# Side-chain swaps in a minibinder against an opine dehydrogenase domain-containing protein

The target was an opine dehydrogenase domain-containing protein.

Target sequence: MPRLNRDVLNTATPRDVAMASMTVLDRLQDFRPEIQIMGAATVFLTLADHLGIPAQEAFTVTKNLINGDDGKRAEFRGIDAYMKGELK

Starting binder: SLEELIERILKVKDEAVEALKGGLATHEEAVKKLKATYYEVTDEAEAEDNEKIFYYYGRALKAILLAAKAQ

Modelled complex:
């Protein structure tokens, strides 16, 4: 299995990450909110371990990708707008 | 225009839903086609338009999932 590091994560684009996150959200929509958040966290922790990157490092790079210097990037604002309209 | 890009998303969503209802596509195939369309649309879009584009992507994914579940 390929192993990840910060340099590889830094090549990710907001578009690709937003598309992946929307896919996960779509599959989670039938669960209660507490299960939704814990399921997403489990997927994240399991992937970080499997791909060999410290979870904290993956989280930090992802937060920096979501938020630009001027606030949340447009792709992620679109996800927020969808969440407000479609999920409880 | 943003309206034209959104219409392309909605058209692909409508076609995917009809293919699922007709048994001509699987959920996986429908999502793959929608994703390909989103890559094309976001390549053409202005950066500020991505907010609405991703909103409609979420709605299209939900419509496709619901159609697949109805089978």
């Amino acid at each position: 299995m390929p192993r990840l590091n910060r340099d590889v994560l830094n090549t990710a684009t907001p578009r690709d990450v937003a598309m992946a996150s929307m896919t996960v959200l779509d599959r989670l929509q039938d669960f209660r909110p507490e299960i939704q958040i814990m399921g997403a966290a489990t997927v994240f922790l399991t992937l970080a371990d499997h791909l060999g990157i410290p979870a904290q490092e993956a989280f930090t790079v992802t937060k920096n990708l979501i938020n630009g210097d001027d606030g949340k990037r447009a792709e992620f604002r679109g996800i927020d707008a969808y969440m407000k309209g479609e999920l409880k | 225009s943003l309206e034209e890009l959104i219409e392309r998303i909605l058209k692909v969503k409508d076609e995917a839903v009809e293919a699922l209802k007709g048994g001509l596509a699987t959920h996986e195939e429908a999502v793959k086609k929608l994703k390909a369309t989103y890559y094309e649309v976001t390549d053409e879009a202005e950066a500020e338009d991505n907010e609405k584009i991703f909103y409609y992507y979420g709605r299209a994914l939900k419509a496709i999932l619901l159609a697949a579940k109805a089978q």

Every structure and binding effect here was predicted by computation, and none was measured.

## 1. Positions 35 and 51

The first variant put arginine in place of the binder's Lys35 and tyrosine in place of Glu51. Lys35, on helix 2, had rested against target Met19, while Glu51, on helix 3, had touched target Ala74 and formed a salt bridge with Arg77.

The pair was predicted to be neutral, so the starting design remained the baseline. Arg35 still met Met19, and Tyr51 spread across target Ala74, Arg77, Gly78 and Ala81, perhaps making up for the lost salt bridge.

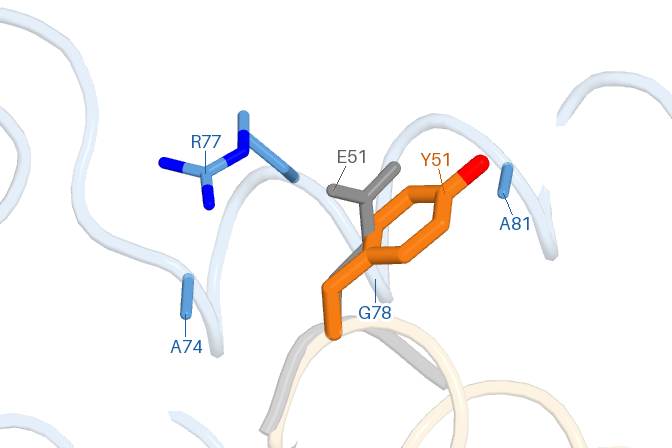
Tyrosine (orange) in place of Glu51 (gray), with target Ala74, Arg77, Gly78 and Ala81 in blue. Dashes in these pictures mark polar contacts in a single prediction; the discussion ignores those that don't recur across predictions.

## 2. Positions 51 and 58

Next came threonine in place of Glu51, the partner of target Arg77, and tyrosine in place of Gly58, which had only grazed target Met22 and Tyr82.

Predicted binding was weaker, and the binder could not be placed reliably. A ring may not have fitted where glycine sat, though either swap could have been responsible.

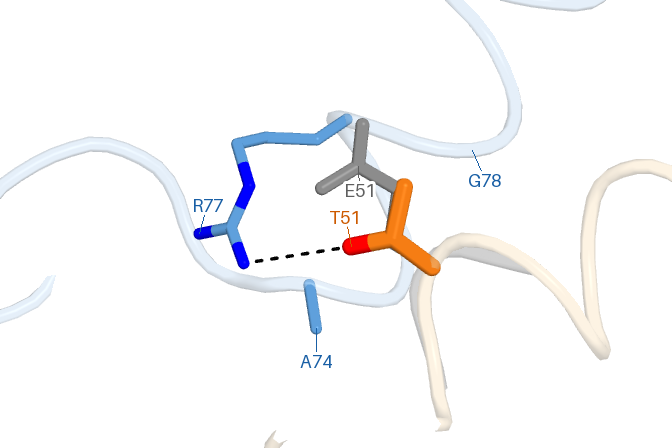
Threonine in place of Glu51, near target Ala74, Arg77 and Gly78.

## 3. Position 61

What about phenylalanine in place of Leu61? This helix 3 leucine had nestled against target Met22 and Asp26.

The swap was predicted to be damaging. No dependable arrangement emerged, so crowding by the larger ring was only a guess.

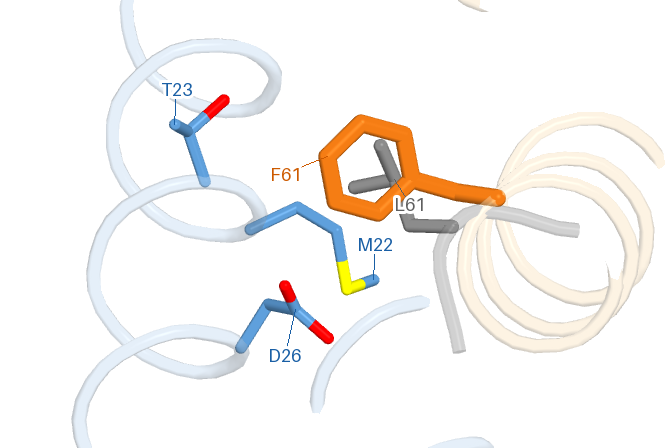
Phenylalanine in place of Leu61, beside target Met22, Thr23 and Asp26.

## 4. Positions 58 and 62

This variant had glutamine in place of Gly58 and leucine in place of Lys62. The glycine had sat near target Met22 and Tyr82, and the lysine had touched target Gln29 and paired with Glu86.

Predicted binding was far weaker, with no trustworthy complex to inspect. Leucine could not keep a salt bridge, but both variants that enlarged Gly58 had now suffered, suggesting a shortage of room there. Neither isolated that swap.

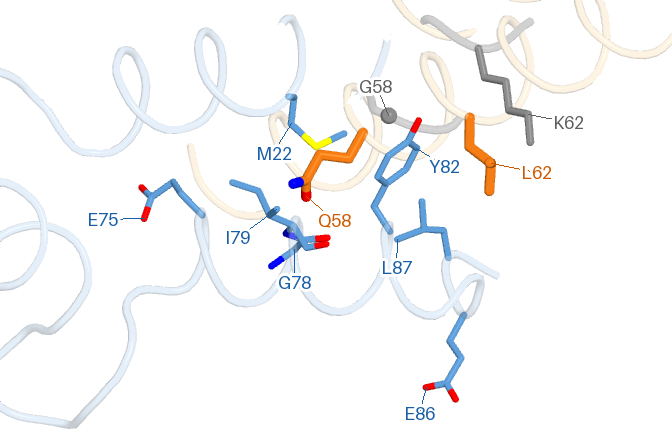
Glutamine in place of Gly58 and leucine in place of Lys62, with target residues including Met22, Tyr82 and Glu86.

## 5. Position 51

Then came aspartate in place of Glu51, which had reached target Ala74 and Arg77.

This was expected to reduce affinity, and the binder's placement was uncertain. Aspartate kept the charge but was one carbon shorter. Since the long, uncharged tyrosine had been tolerated, reach may have mattered more than charge.

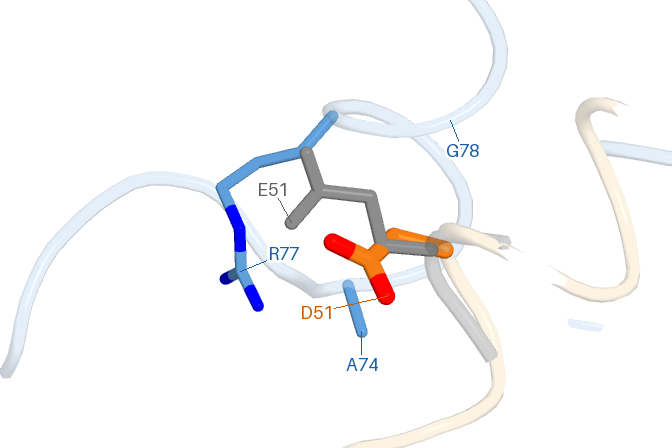
Aspartate in place of Glu51, near target Ala74, Arg77 and Gly78.

## 6. Positions 39 and 65

Here the binder took arginine in place of Tyr39 and glutamate in place of Leu65. Tyr39 had leaned on target Arg15 and Met19, hydrogen bonding to Arg15 through the backbone and also to Asp16. Leu65 had skimmed target Asp26, Arg27 and Gln29.

The swaps were predicted to be tolerated, and the baseline stood. Each brought a trade that may have evened out: Arg39 paired with target Asp16 but approached the positive Arg15, while Glu65 paired with target Arg27 but approached the negative Asp26.

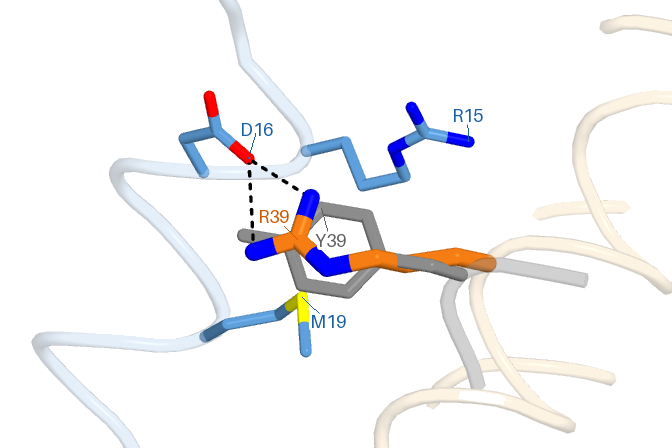
Arginine in place of Tyr39, with target Arg15, Asp16 and Met19.

## 7. Position 61

Back on the binder's helix 3, tyrosine went in place of Leu61, the neighbor of target Met22 and Asp26.

The prediction was deleterious, and no clear binding geometry emerged. As with phenylalanine, a flat ring may have suited this spot poorly.

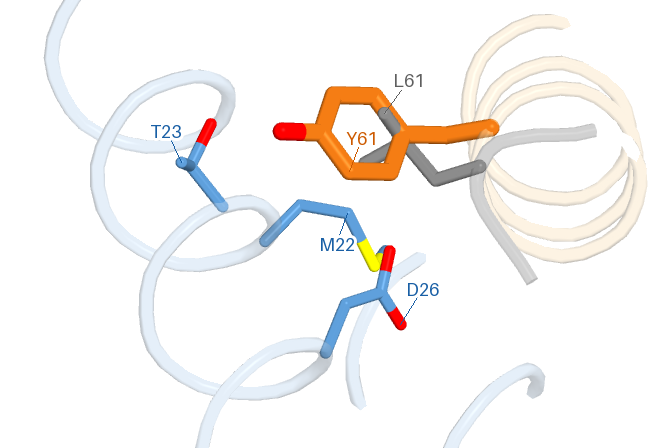
Tyrosine in place of Leu61, beside target Met22, Thr23 and Asp26.

## 8. Position 61

And isoleucine in place of Leu61? That offered target Met22 and Asp26 the same atoms, differently branched.

Predicted binding was again weaker, with the contacts unresolved. Size could not explain this one, which pointed toward a preference for leucine's particular shape.

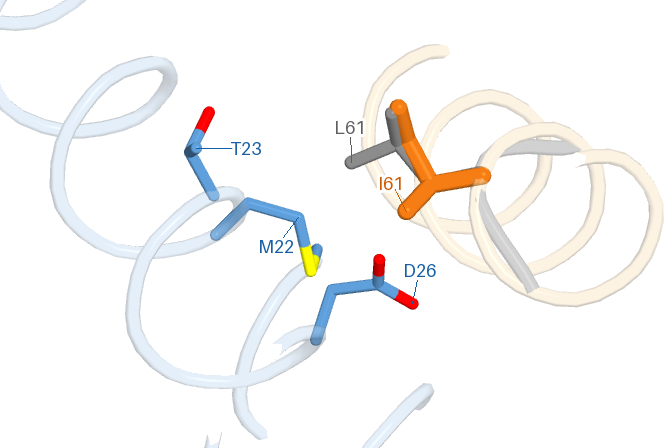
Isoleucine in place of Leu61, laid onto the baseline's pose beside target Met22, Thr23 and Asp26.

## 9. Position 65

The next swap was arginine in place of Leu65, which had made only glancing contact with target Asp26, Arg27 and Gln29.

It was expected to enhance affinity, and this variant became the baseline. Arg65 formed salt bridges with target Asp26 and Asp30 and a hydrogen bond to the Asp26 backbone. Engaging that acidic patch apparently outweighed both the nearby positive charge of target Arg27 and the loss of binder Lys69's bridge to Asp30.

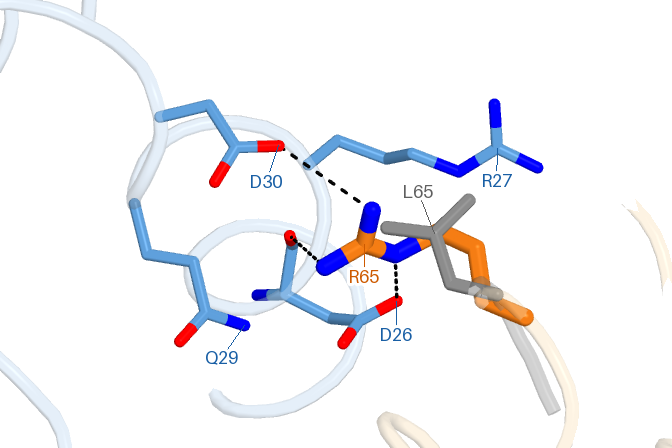
Arginine in place of Leu65, with target Asp26, Arg27, Gln29 and Asp30.

## 10. Position 55

With Arg65 carried forward, lysine went in place of Tyr55, whose ring had lain against target Ala81 and Tyr82.

Predicted binding weakened. Lysine touched the same residues, so the contacts alone did not explain it, though a flexible, charged chain may have covered them less well.

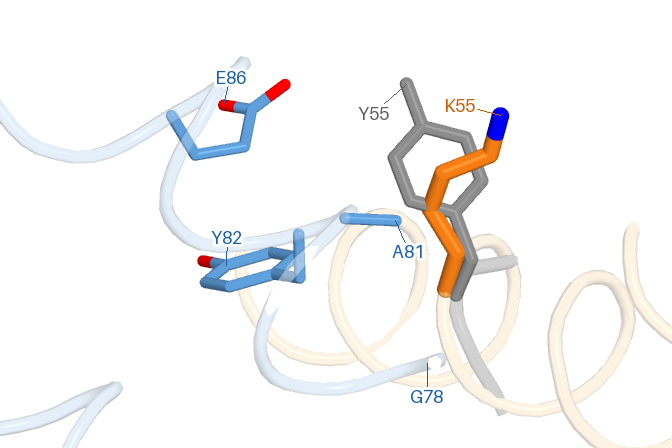
Lysine in place of Tyr55, near target Gly78, Ala81, Tyr82 and Glu86.

## 11. Position 54

Next door came tryptophan in place of Phe54, which had sat among the target's nonpolar Ala18, Met19, Met22 and Ile79.

The swap was predicted to be neutral and was not kept. Trp54 held on to Ala18 and Met19 but exchanged Met22 and Ile79 for target Arg15 and Glu75, seemingly an even trade.

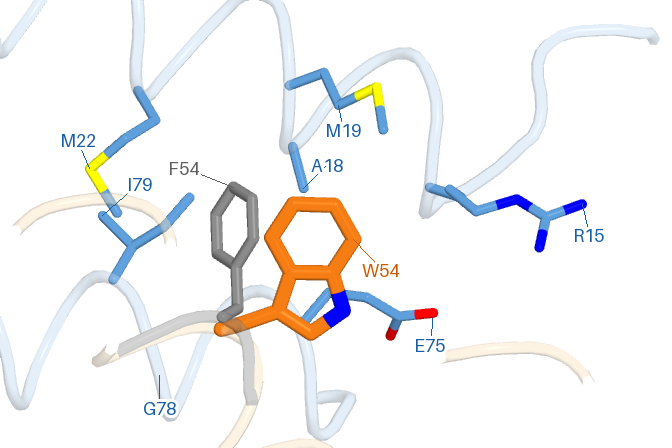
Tryptophan in place of Phe54, among target residues including Ala18, Met19, Met22 and Glu75.

## 12. Position 61

Phenylalanine in place of Leu61 returned, now alongside Arg65. The leucine had still been touching target Met22 and Asp26.

Once more it was expected to reduce affinity. This time the ring could be located, against target Thr23 and Asp26 and away from Met22. Losing that hydrophobic contact probably cost more than new hydrogen bonds elsewhere repaid.

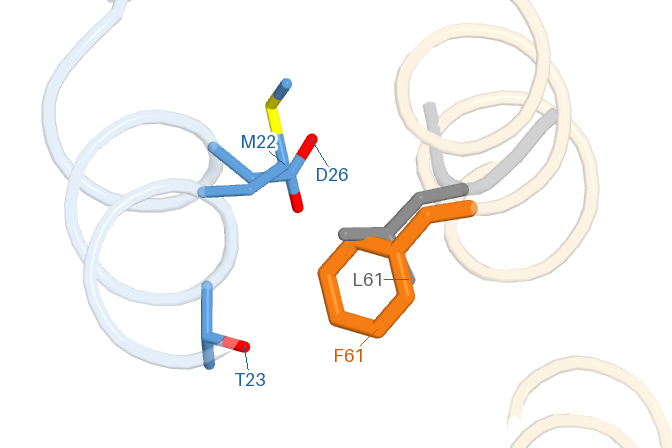
Phenylalanine in place of Leu61, with target Met22, Thr23 and Asp26.

## 13. Positions 38 and 47

This variant combined valine in place of Tyr38 with glutamate in place of Ala47. The tyrosine, on helix 2, had pressed against target Arg15 and Met19, and the alanine, on helix 3, had brushed target Ala74.

Predicted binding was far stronger, and both swaps entered the baseline. Val38 kept Met19, while Glu47 only grazed target Arg73 and Ala74. Elsewhere, binder Lys35 and Asn50 gained hydrogen bonds to target Thr23 and Glu75, respectively, although Phe54 lost Met22 and Ile79. The smaller valine may have let the helices settle differently, but neither swap was tested alone.

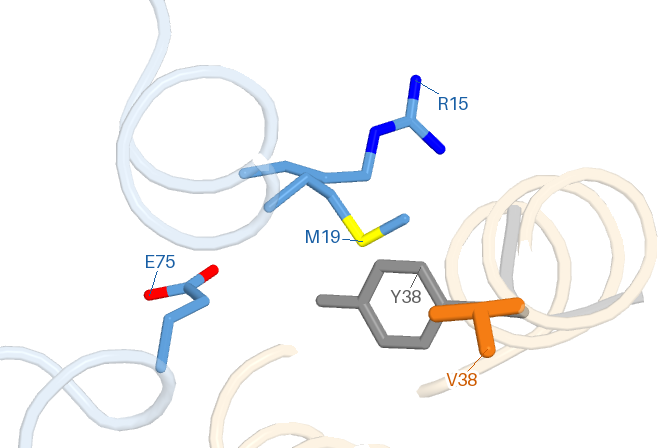
Valine in place of Tyr38, near target Arg15, Met19 and Glu75.

## 14. Positions 54 and 69

Then came isoleucine in place of Phe54 and glutamate in place of Lys69. In this baseline, Phe54 had touched target Arg15, Ala18, Met19, Glu75 and Gly78, and Lys69 had again bridged to target Asp30.

Together they were predicted to be advantageous, and both were carried forward. Ile54 kept Ala18, Glu75 and Gly78, Glu69 found no lasting partner, and binder Tyr57 gained a hydrogen bond to target Thr23. With the salt bridges of Lys62 and Lys69 gone, the contacts did not readily explain the gain.

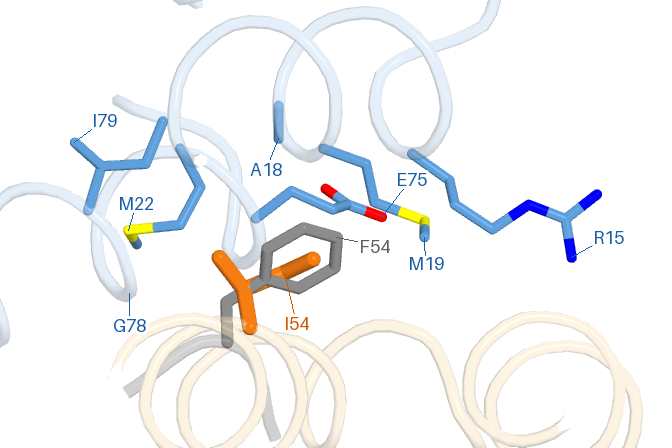
Isoleucine in place of Phe54, among target residues including Ala18, Glu75 and Gly78.

## 15. Position 62

What about asparagine in place of Lys62? By now the lysine had only faint contact with target Asp26, Gln29, Tyr82 and Glu86.

Predicted binding was about the same, and the baseline stayed. Asn62 hydrogen bonded to target Asp26, and binder Tyr55 to target Glu86. Such bonds may have done little more than replace bonds to water.

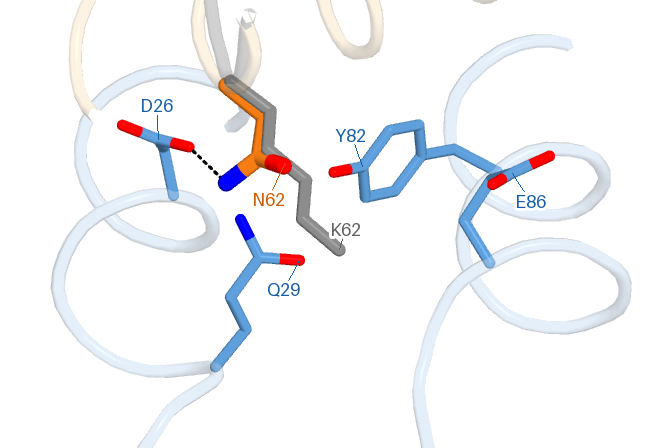
Asparagine in place of Lys62, with target Asp26, Gln29, Tyr82 and Glu86.

## 16. Positions 61 and 65

This variant put aspartate in place of Leu61 and leucine in place of Arg65. Leu61 had rested on target Met22 and Asp26, and Arg65 had paired with target Asp26 and Asp30.

The combination was predicted to be deleterious and was dropped. Asp61 lost Met22 and brought a negative charge near Asp26, while Leu65 touched target Asp26 and Arg27 without salt bridges. Both changes plausibly contributed.

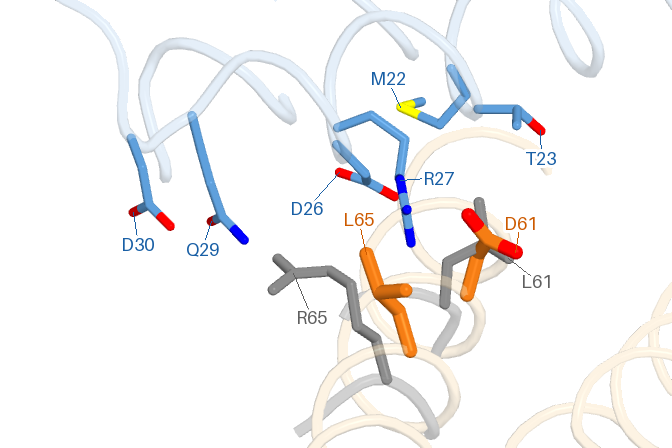
Aspartate in place of Leu61 and leucine in place of Arg65, with target residues including Met22, Asp26, Arg27 and Asp30.

## What the predictions favored

The best design overall was variant 14, with far stronger predicted binding than the start. It carried Val38, Glu47, Ile54, Arg65 and Glu69.

Final binder: SLEELIERILKVKDEAVEALKGGLATHEEAVKKLKATVYEVTDEAEEEDNEKIIYYYGRALKAIRLAAEAQ

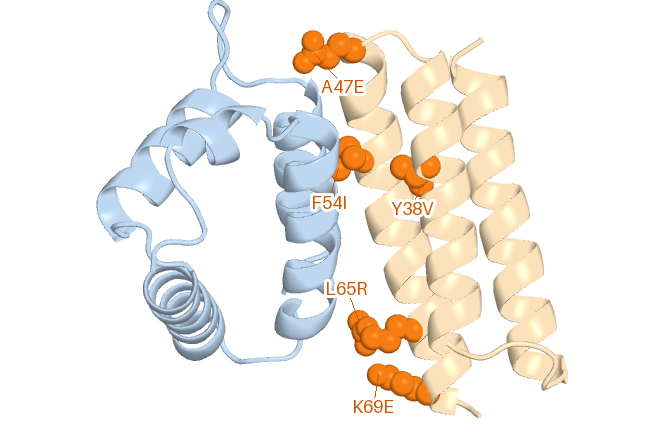
The whole final complex, with the target in pale blue, the binder in pale orange and the changed side chains as orange spheres.

So what did this target want? In the modelled complex, the binder's helix 2 covered target Met19 with Lys35, Val38 and Tyr39, and met target Arg15 with polar Thr42 and acidic Asp43. On helix 3, Tyr57 lay over target Met19 and Met22, Glu48 and Glu51 paired with target Arg77, and Arg59 paired with target Glu86.

Single swaps favored a long side chain at binder position 51, tyrosine over lysine at 55, leucine at 61 against target Met22, and arginine at 65 facing target Asp26 and Asp30. Compact hydrophobic residues at 38 and 54 were favored too, though only tested alongside glutamates at 47 and 69. The predictions argued against shortening Glu51, against rings, isoleucine or an acid at 61 and, less certainly, against filling the space left by Gly58.